# Nanobody mutations at a lysine-centred site on a thioredoxin-like protein

A helical lysine stands out at this site, offering a charged tip for pairing and a long hydrocarbon stem for packing, with isoleucines close by. It belongs to the target, a bacterial thioredoxin-like fold domain-containing protein, and the binder is a nanobody. All structures and effects described here are computed rather than measured.

Target sequence: MLIFFLIAQKGDINNILSKIIENKKPILGTDKAELKIVIFDDPDCPFCRRSLPLVKQLYENNKDKVAVYIRWFPLDIHPDARRKAKILACSSDYFKTKEELIKGNDVKPDIPNCDGEKIVQEDLDYGYKIGVSGTPTFVIFTKSDTALITGAPPDYEVLKNVLLKRFKIDLK

Starting nanobody: QVQLVESGGGLVQAGGSLRLSCAASGSTDWVGPMGWYRQAPGKQRELVAAITLLLITKYADSVKGRFTLSRDNAKNTVYLQMNSLKPEDTAVYYCNVKERGQYWGQGTQVTVSS

In silico complex, binder last:
């Protein structure tokens, strides 16, 4: 796990970050949460799979403080990741759909009039622009501060303590 | 179509300073990661420094502490402040932008004399 700390500049970073959750519905929590976690996710990435339970635990322990969002970042080295990302982008139940795809089951998107190709392409383009090069990549922010973490946290306590120390939020 | 305009190269004595700039034009939106590579005669092109839209920087070990890369996102422009220059910094310096592919500048010569 590599940790990069970002110092907010006079609006340049804020303008870029204001778009990171634009038109996005969180998979956990609400957009009113103080701490927002955006995961650049590849459905076939084992490190993404290991990270998700830790982030879910963080949310469950801190429900009013934490929101979690997904941006799709299927890596070229995973030939089926883009197809799965399109399905997930147009699925109403992220966790159930991801579980079925991991099992190898044939899953159809269930959100009508949803353009999964457009969603995945826009997420890829955004990720490339901010310098995402691997998965998982976490962009974690509040109104006043931002952190970027590359790779999977080794365990819950490391994830929690890094965020607590950086953002000064009482996380359990 | 992104075009890169480099400036600021030249001849300087060892221990001196130069400031390179590179502006990306042809886009009204922010471009992706930007940076500088250099190539000395008979050597391969090597990374000098890179910076993302979130202002995260990466430096070659040989320039850490001497070179500082900064970025003005509104102008799609990067600036490389090169201090404590050494003759081994002599090279053609190329601006680079990473989008879905890569875009390269024409290069600017930096020559550091003893």
């Amino acid at each position: 796990m590599l940790i990069f700390f970002l110092i907010a500049q006079k609006g340049d970073i804020n303008n870029i970050l204001s778009k990171i959750i634009e038109n996005k519905k969180p998979i956990l929590g609400t957009d009113k949460a103080e701490l927002k976690i955006v995961i650049f996710d590849d459905p076939d990435c084992p490190f993404c799979r290991r990270s998700l339970p830790l982030v879910k635990q963080l949310y469950e322990n801190n429900k009013d403080k934490v929101a979690v969002y997904i941006r799709w970042f299927p890596l070229d080295i995973h030939p089926d990741a883009r197809r799965k990302a399109k399905i997930l982008a147009c699925s109403s139940d992220y966790f159930k759909t991801k579980e079925e795809l991991i099992k190898g089951n044939d899953v159809k998107p269930d959100i009508p009039n949803c353009d999964g190709e457009k969603i995945v392409q826009e997420d890829l383009d955004y990720g490339y622009k901010i310098g995402v090069s691997g998965t998982p990549t976490f962009v974690i922010f509040t109104k006043s501060d931002t952190a970027l973490i590359t790779g999977a946290p080794p365990d819950y306590e490391v994830l929690k303590n890094v965020l607590l120390k950086r953002f000064k939020i009482d996380l359990k | 179509q992104v075009q890169l305009v480099e400036s600021g190269g030249g001849l300087v004595q060892a221990g001196g300073s130069l400031r390179l700039s590179c502006a990306a034009s042809g886009s009204t939106d922010w471009v992706g990661p930007m940076g500088w590579y250099r190539q000395a005669p008979g050597k391969q092109r090597e990374l000098v420094a890179a910076i993302t839209l979130l202002l995260i920087t990466k430096y070659a070990d040989s320039v850490k502490g001497r070179f500082t890369l900064s970025r003005d996102n509104a102008k799609n422009t990067v600036y490389l402040q090169m201090n404590s220059l050494k003759p081994e910094d002599t090279a053609v310096y190329y601006c680079n932008v990473k989008e879905r592919g890569q875009y390269w500048g024409q290069g600017t010569q930096v020559t550091v004399s003893s």

Numbering runs sequentially along each chain, without an antibody scheme. The lysine is target K129. At the start, the binder's CDR1 meets it through a salt bridge from D29, a backbone hydrogen bond from W30 and packing from P33. In CDR2, L53, L54, L55 and I56 cover a greasy patch that includes target I13, I16, I130 and L148. In CDR3, R100 pairs with target D125 and lies against Y128, close to the like charge of target R82.

Mutations always refer to the binder. Each design is compared with its parent, the best design up to that point.

## Design 1: W30R

W30R is expected to reduce affinity sharply. In the parent, this CDR1 tryptophan lies against target N15, I16 and K19. Arginine gives up the broad ring and may bring positive charge near K19, but the variant has no reliable pose in which to check either explanation. The starting design remains the parent.

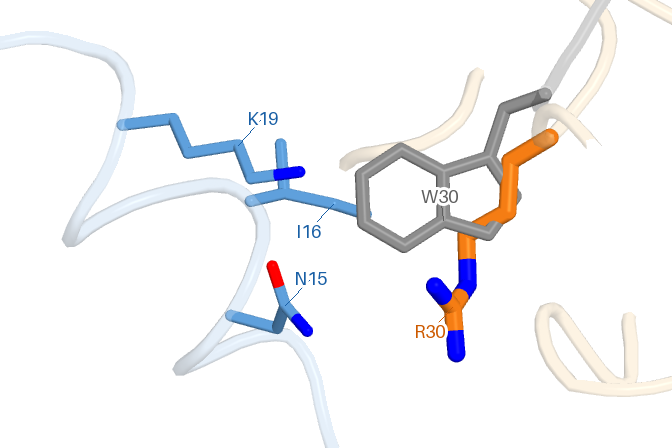
W30R beside target N15, I16 and K19, with the old side chain in gray, the new one in orange and target residues in blue. Each close-up shows one of several predicted models, with close polar atoms joined by dashes; only those that persist from model to model count as bonds in the text.

## Design 2: L55Y

With L55Y, affinity is expected to be enhanced. The CDR2 leucine touches only target I13. Tyrosine keeps that contact and also packs against and hydrogen-bonds to target D12. Framework N73 gains a hydrogen bond to D12 too, while W30 loses touch with target K19. A ring with a polar tip plausibly suits this border between greasy and acidic surface. L55Y is carried forward.

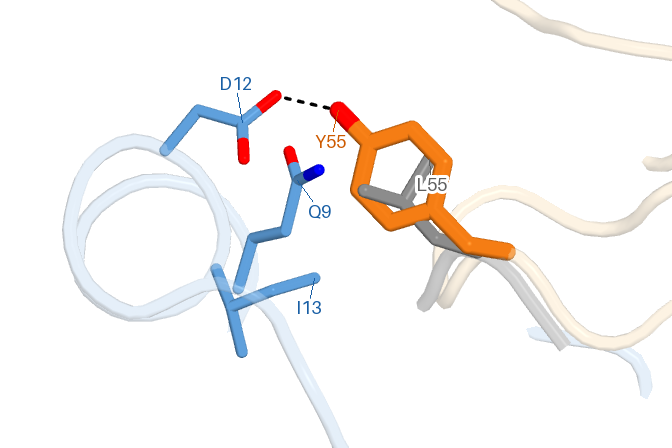
L55Y with target Q9, D12 and I13.

## Design 3: W30R+K98R+R100Y

A large reduction in affinity is expected from W30R+K98R+R100Y. The mutations remove the W30 ring from target N15 and I16 and the R100 salt bridge to target D125, while K98 has no stable contact to lose. The complex cannot be placed with confidence, so their shares of the loss are unknown. The parent stays.

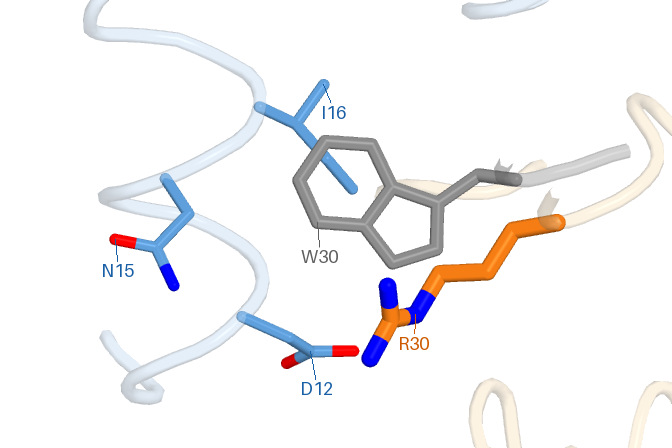
W30R with target D12, N15 and I16.

## Design 4: T52I

T52I is expected to reduce affinity greatly. The small CDR2 threonine rests on target G131, where the lack of a side chain allows a close approach. Isoleucine is larger and has no hydroxyl, so it may crowd this spot or disturb the loop, though no dependable pose emerges. T52 is kept.

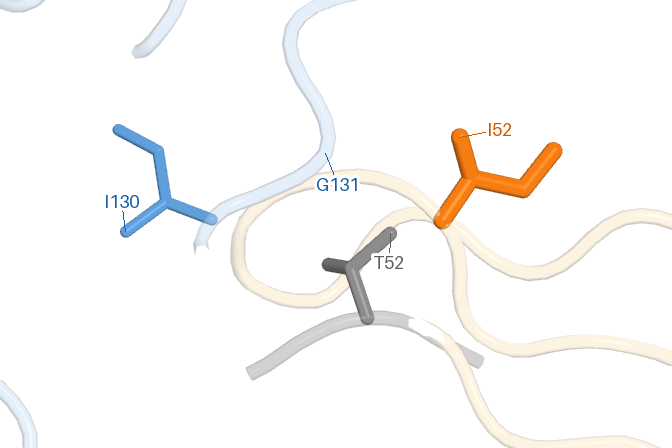
T52I, laid onto the parent's pose, beside target I130 and G131.

## Design 5: L53M+Y55K

Affinity is expected to fall steeply with L53M+Y55K. Binder L53 sits against target I16, K129 and I130, and Y55 against D12 and I13. Methionine is more flexible than leucine, and lysine, although it could pair with D12, lacks the ring. The modelled placement is uncertain and neither mutation can be singled out. Both are dropped.

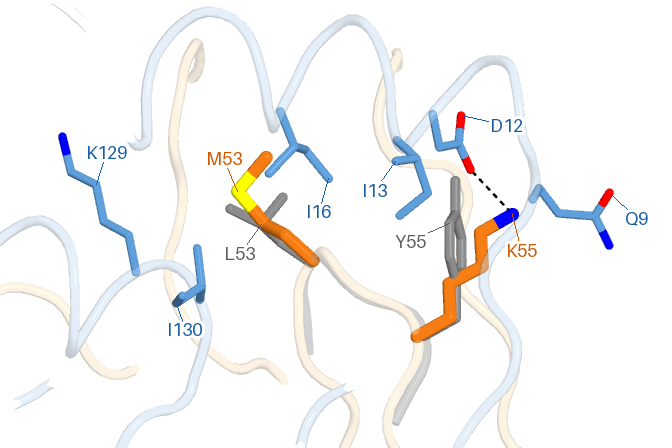
L53M+Y55K with target Q9, D12, I13, I16, K129 and I130.

## Design 6: V31Y+P33L+Y55V

V31Y+P33L+Y55V is expected to reduce affinity by a wide margin. In CDR1, V31 only grazes target K129 and P33 packs against it, and both become bulkier. Valine at 55 cannot reproduce tyrosine's hydrogen bond to target D12. Any of these could matter, as no trustworthy pose results, and the parent is unchanged.

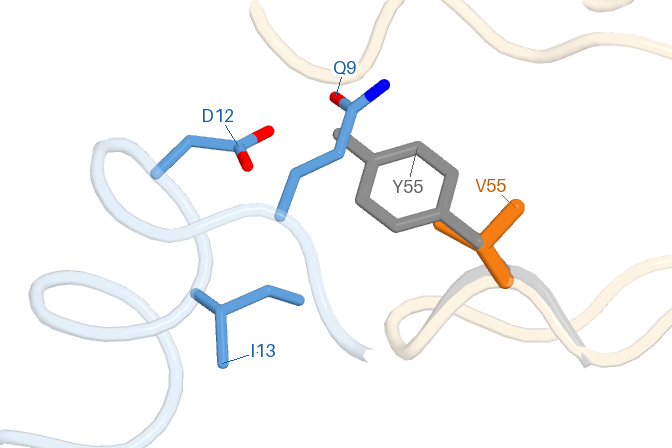
Y55V, laid onto the parent's pose, near target Q9, D12 and I13.

## Design 7: W30R+P33R+R100Y

W30R+P33R+R100Y is expected to enhance affinity. Binder R30 keeps the backbone hydrogen bond to target K129 and trades tryptophan's packing for a salt bridge to D12 and a hydrogen bond to N15. Y100 gives up the salt bridge to target D125 and packs on Y128. R33 makes no lasting contact, but binder E99 now packs and pairs with K129, which P33 previously touched. Binder L54 also reaches target I16.

W30R fares badly alone in design 1 and alongside R100Y in design 3, so its effect appears to depend on context. P33R is the new ingredient, but it is never tested alone and K98R is also absent here. The set goes forward together as the new parent.

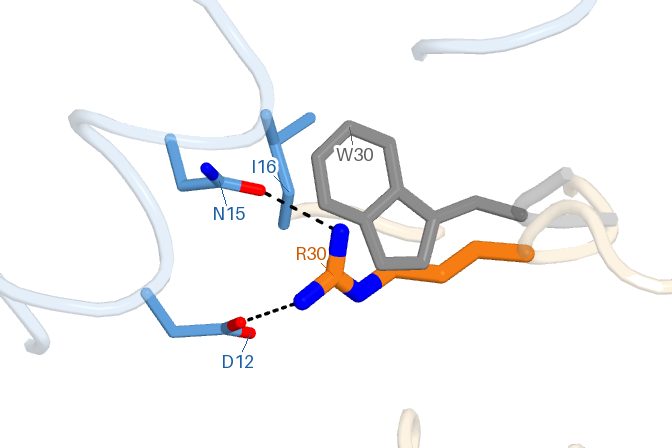
W30R shown against target D12, N15 and I16.

## Design 8: Y100P

For Y100P, the expectation is strongly reduced affinity. The tyrosine's packing on target Y128 disappears, and proline makes no stable contact in its place. Further away, binder R30 loses its hydrogen bond to target N15 and L54 leaves target I13. Losing the ring and constraining the CDR3 backbone may together shift the whole binder. Y100 stays.

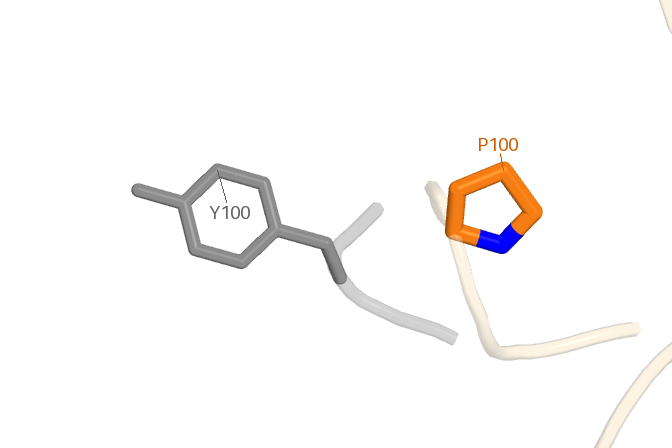
Y100P, with the parent laid onto the new pose and no target residue near enough to draw.

## Design 9: I56L

I56L is expected to reduce affinity substantially. Isoleucine at this CDR2 position packs on L148, in a target strand, whereas leucine touches target F5 instead. The two side chains are isomers, which suggests that the position of the branch matters and hydrophobicity alone is not enough. I56 is retained.

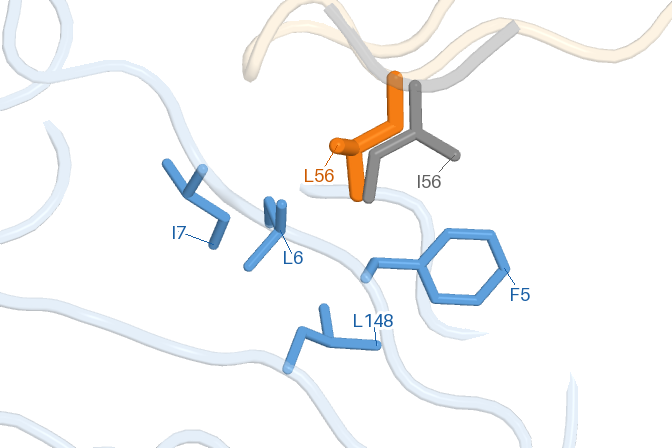
I56L among target F5, L6, I7 and L148.

## Design 10: L53R+Y55L

Much lower affinity is expected for L53R+Y55L, and no credible pose is found. Arginine puts a positive charge where L53 packs on target I16 and K129, a likely mismatch. Returning to leucine at 55 also forfeits the hydrogen bond to target D12, undoing design 2. Neither mutation is kept.

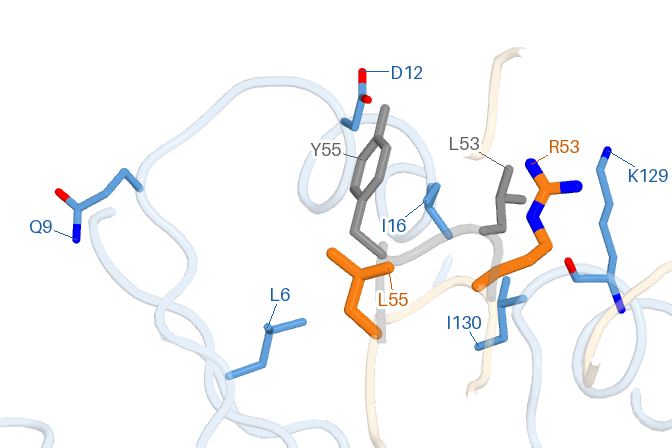
L53R+Y55L with target L6, Q9, D12, I16, K129 and I130.

## Design 11: G32D+L53T+I56L

G32D+L53T+I56L is expected to reduce affinity severely. G32, in CDR1, just brushes target K129, and aspartate adds charge while restricting the backbone. Threonine offers less greasy surface to target I16 and K129 than L53 does. The pose is unresolved, but I56L, which loses target L148 in design 9, could account for the drop by itself. The parent stands.

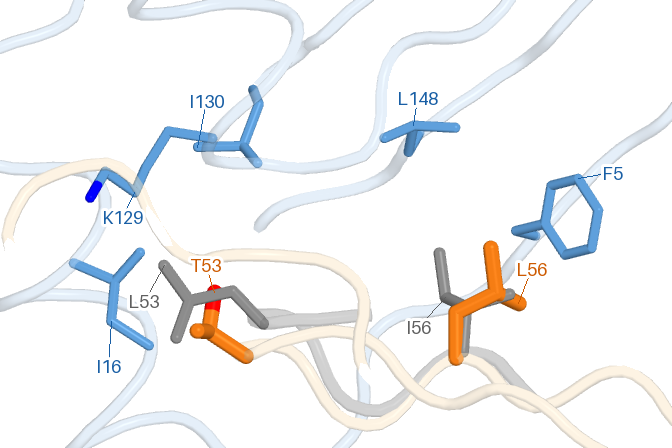
I56L and L53T, laid onto the parent's pose, with target F5, I16, K129, I130 and L148.

## Design 12: K98R+G101K

Enhanced affinity is expected from K98R+G101K. Position 98 only skims target Y128 as either residue, and position 101 has no persistent contact before or after, so their own contacts do not explain the gain. Neighbouring Y100 adds packing on target Q121, hinting that CDR3 settles differently. Both mutations pass into the parent, with neither credited individually.

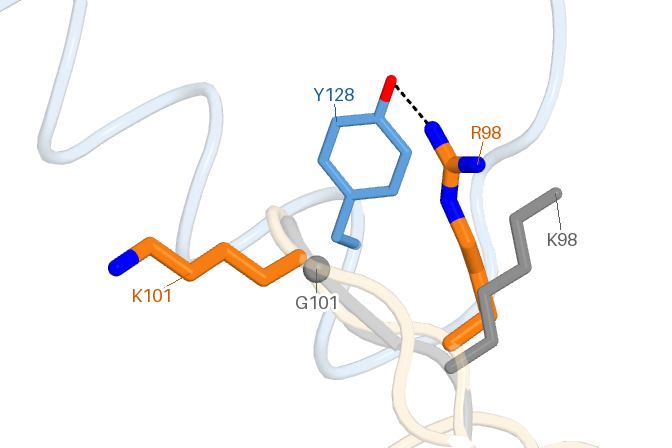
K98R+G101K near target Y128.

## Design 13: T52L+Y55H

T52L+Y55H is expected to bring a major reduction in affinity. Leucine enlarges the residue facing target G131, as isoleucine does in design 4. Histidine is shorter than Y55, which here spans target K10, D12 and I13 and hydrogen-bonds to D12. Without a convincing pose, crowding and lost reach both remain possible. The pair is discarded.

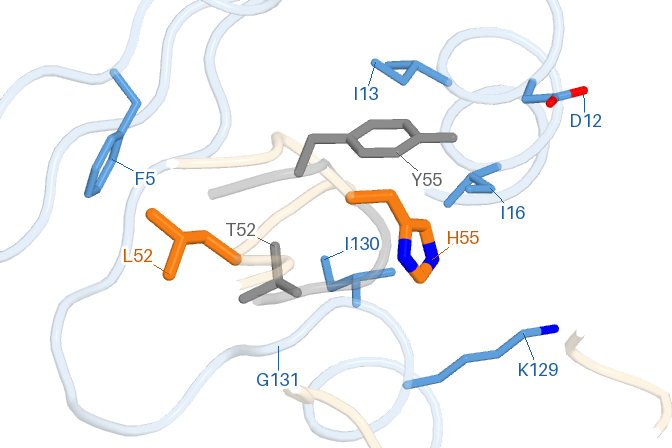
T52L+Y55H with target F5, D12, I13, I16, K129, I130 and G131.

## Design 14: L54P

L54P is expected to reduce affinity drastically. Binder L54 nestles among target I16, L17 and I130. Proline has less reach, lacks a backbone NH and may distort CDR2, although the model gives no firm placement to confirm this. L54 is kept.

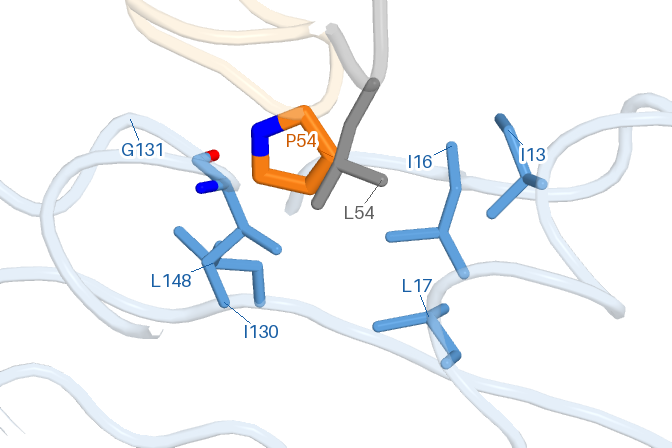
L54P, laid onto the parent's pose, among target I13, I16, L17, I130, G131 and L148.

## Design 15: Y100R

Reverting with Y100R is expected to reduce affinity considerably. Tyrosine lies along a target helix, touching Q121, L124 and Y128. Arginine retains only Y128 and does not recover the starting salt bridge to target D125. Together with the proline result, this suggests that broad ring packing is what serves this position in the current binder. The parent keeps Y100.

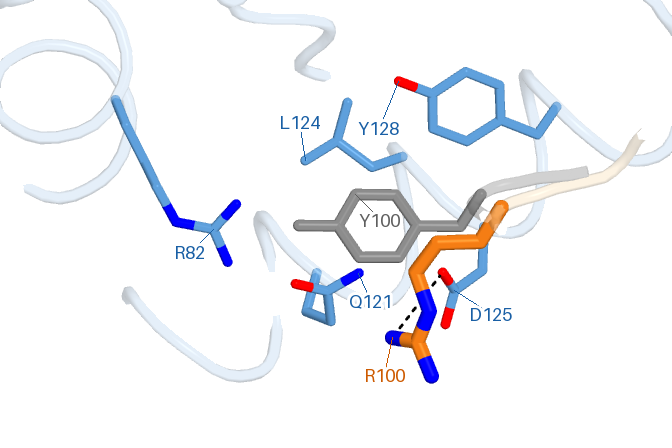
Y100R with target R82, Q121, L124, D125 and Y128.

## Design 16: L54F

With L54F, a large fall in affinity is expected. Phenylalanine keeps target L17 and I130 and reaches I7 and I13, but loses I16, while binder Y55 stops packing on target D12. The bigger ring seems to fit differently and displace its neighbour. Since proline also fares poorly, leucine's size and shape probably matter. The mutation is not kept.

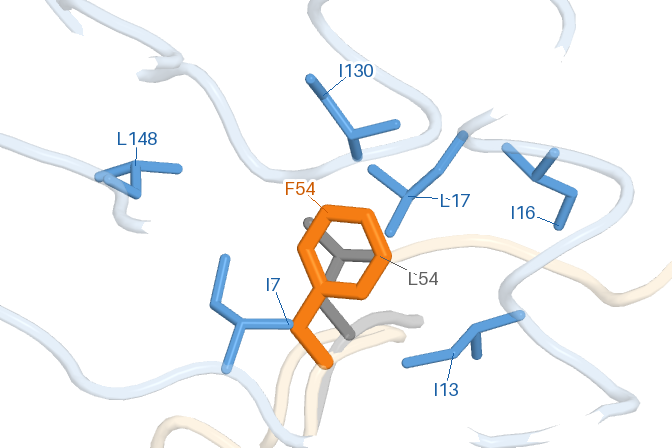
L54F among target I7, I13, I16, L17, I130 and L148.

## The resulting nanobody

Design 12 is the best overall, carrying W30R+P33R+L55Y+K98R+R100Y+G101K. Its interface is modelled with confidence, and it is expected to have much higher affinity than the starting nanobody.

Final sequence: QVQLVESGGGLVQAGGSLRLSCAASGSTDRVGRMGWYRQAPGKQRELVAAITLLYITKYADSVKGRFTLSRDNAKNTVYLQMNSLKPEDTAVYYCNVREYKQYWGQGTQVTVSS

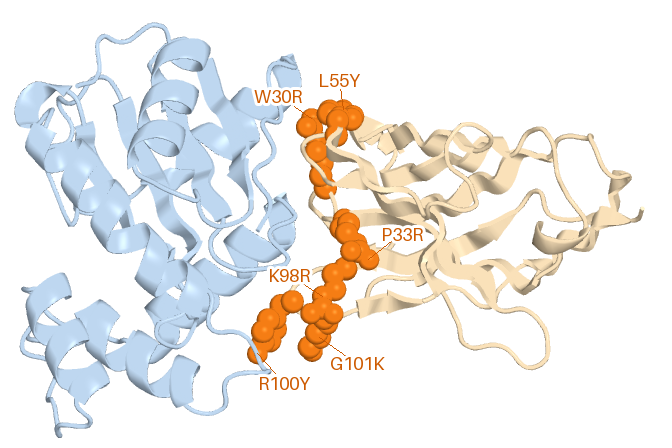
The whole final complex, with the target pale blue, the binder pale orange and side chains that differ from the start as orange spheres.

## What this target wants from a binder

The predictions favor a closely fitted hydrophobic CDR2. Binder L54 covers target I16, L17 and I130, the β-branched I56 meets L148, and the small T52 rests on G131. L53 lies against target I16 and K129, though the case for leucine is less direct because its replacements all come with other mutations.

Around this core, the predictions favor two tyrosines. Binder Y55 packs on target K10, D12 and I13 and hydrogen-bonds to D12, as does framework N73. Binder Y100 covers target Q121, L124 and Y128. Target K129 is met by the acidic E99 and a backbone hydrogen bond from R30, whose side-chain bonds from design 7 do not persist in the final model. R30 and R33 are supported only as a set with Y100, and R98 and K101 only as a pair.

The predictions argue against extra bulk at 52, proline or phenylalanine at 54, leucine at 56, and giving up either tyrosine. On the greasy patch they favor keeping side-chain shape, since even an isomer can be costly.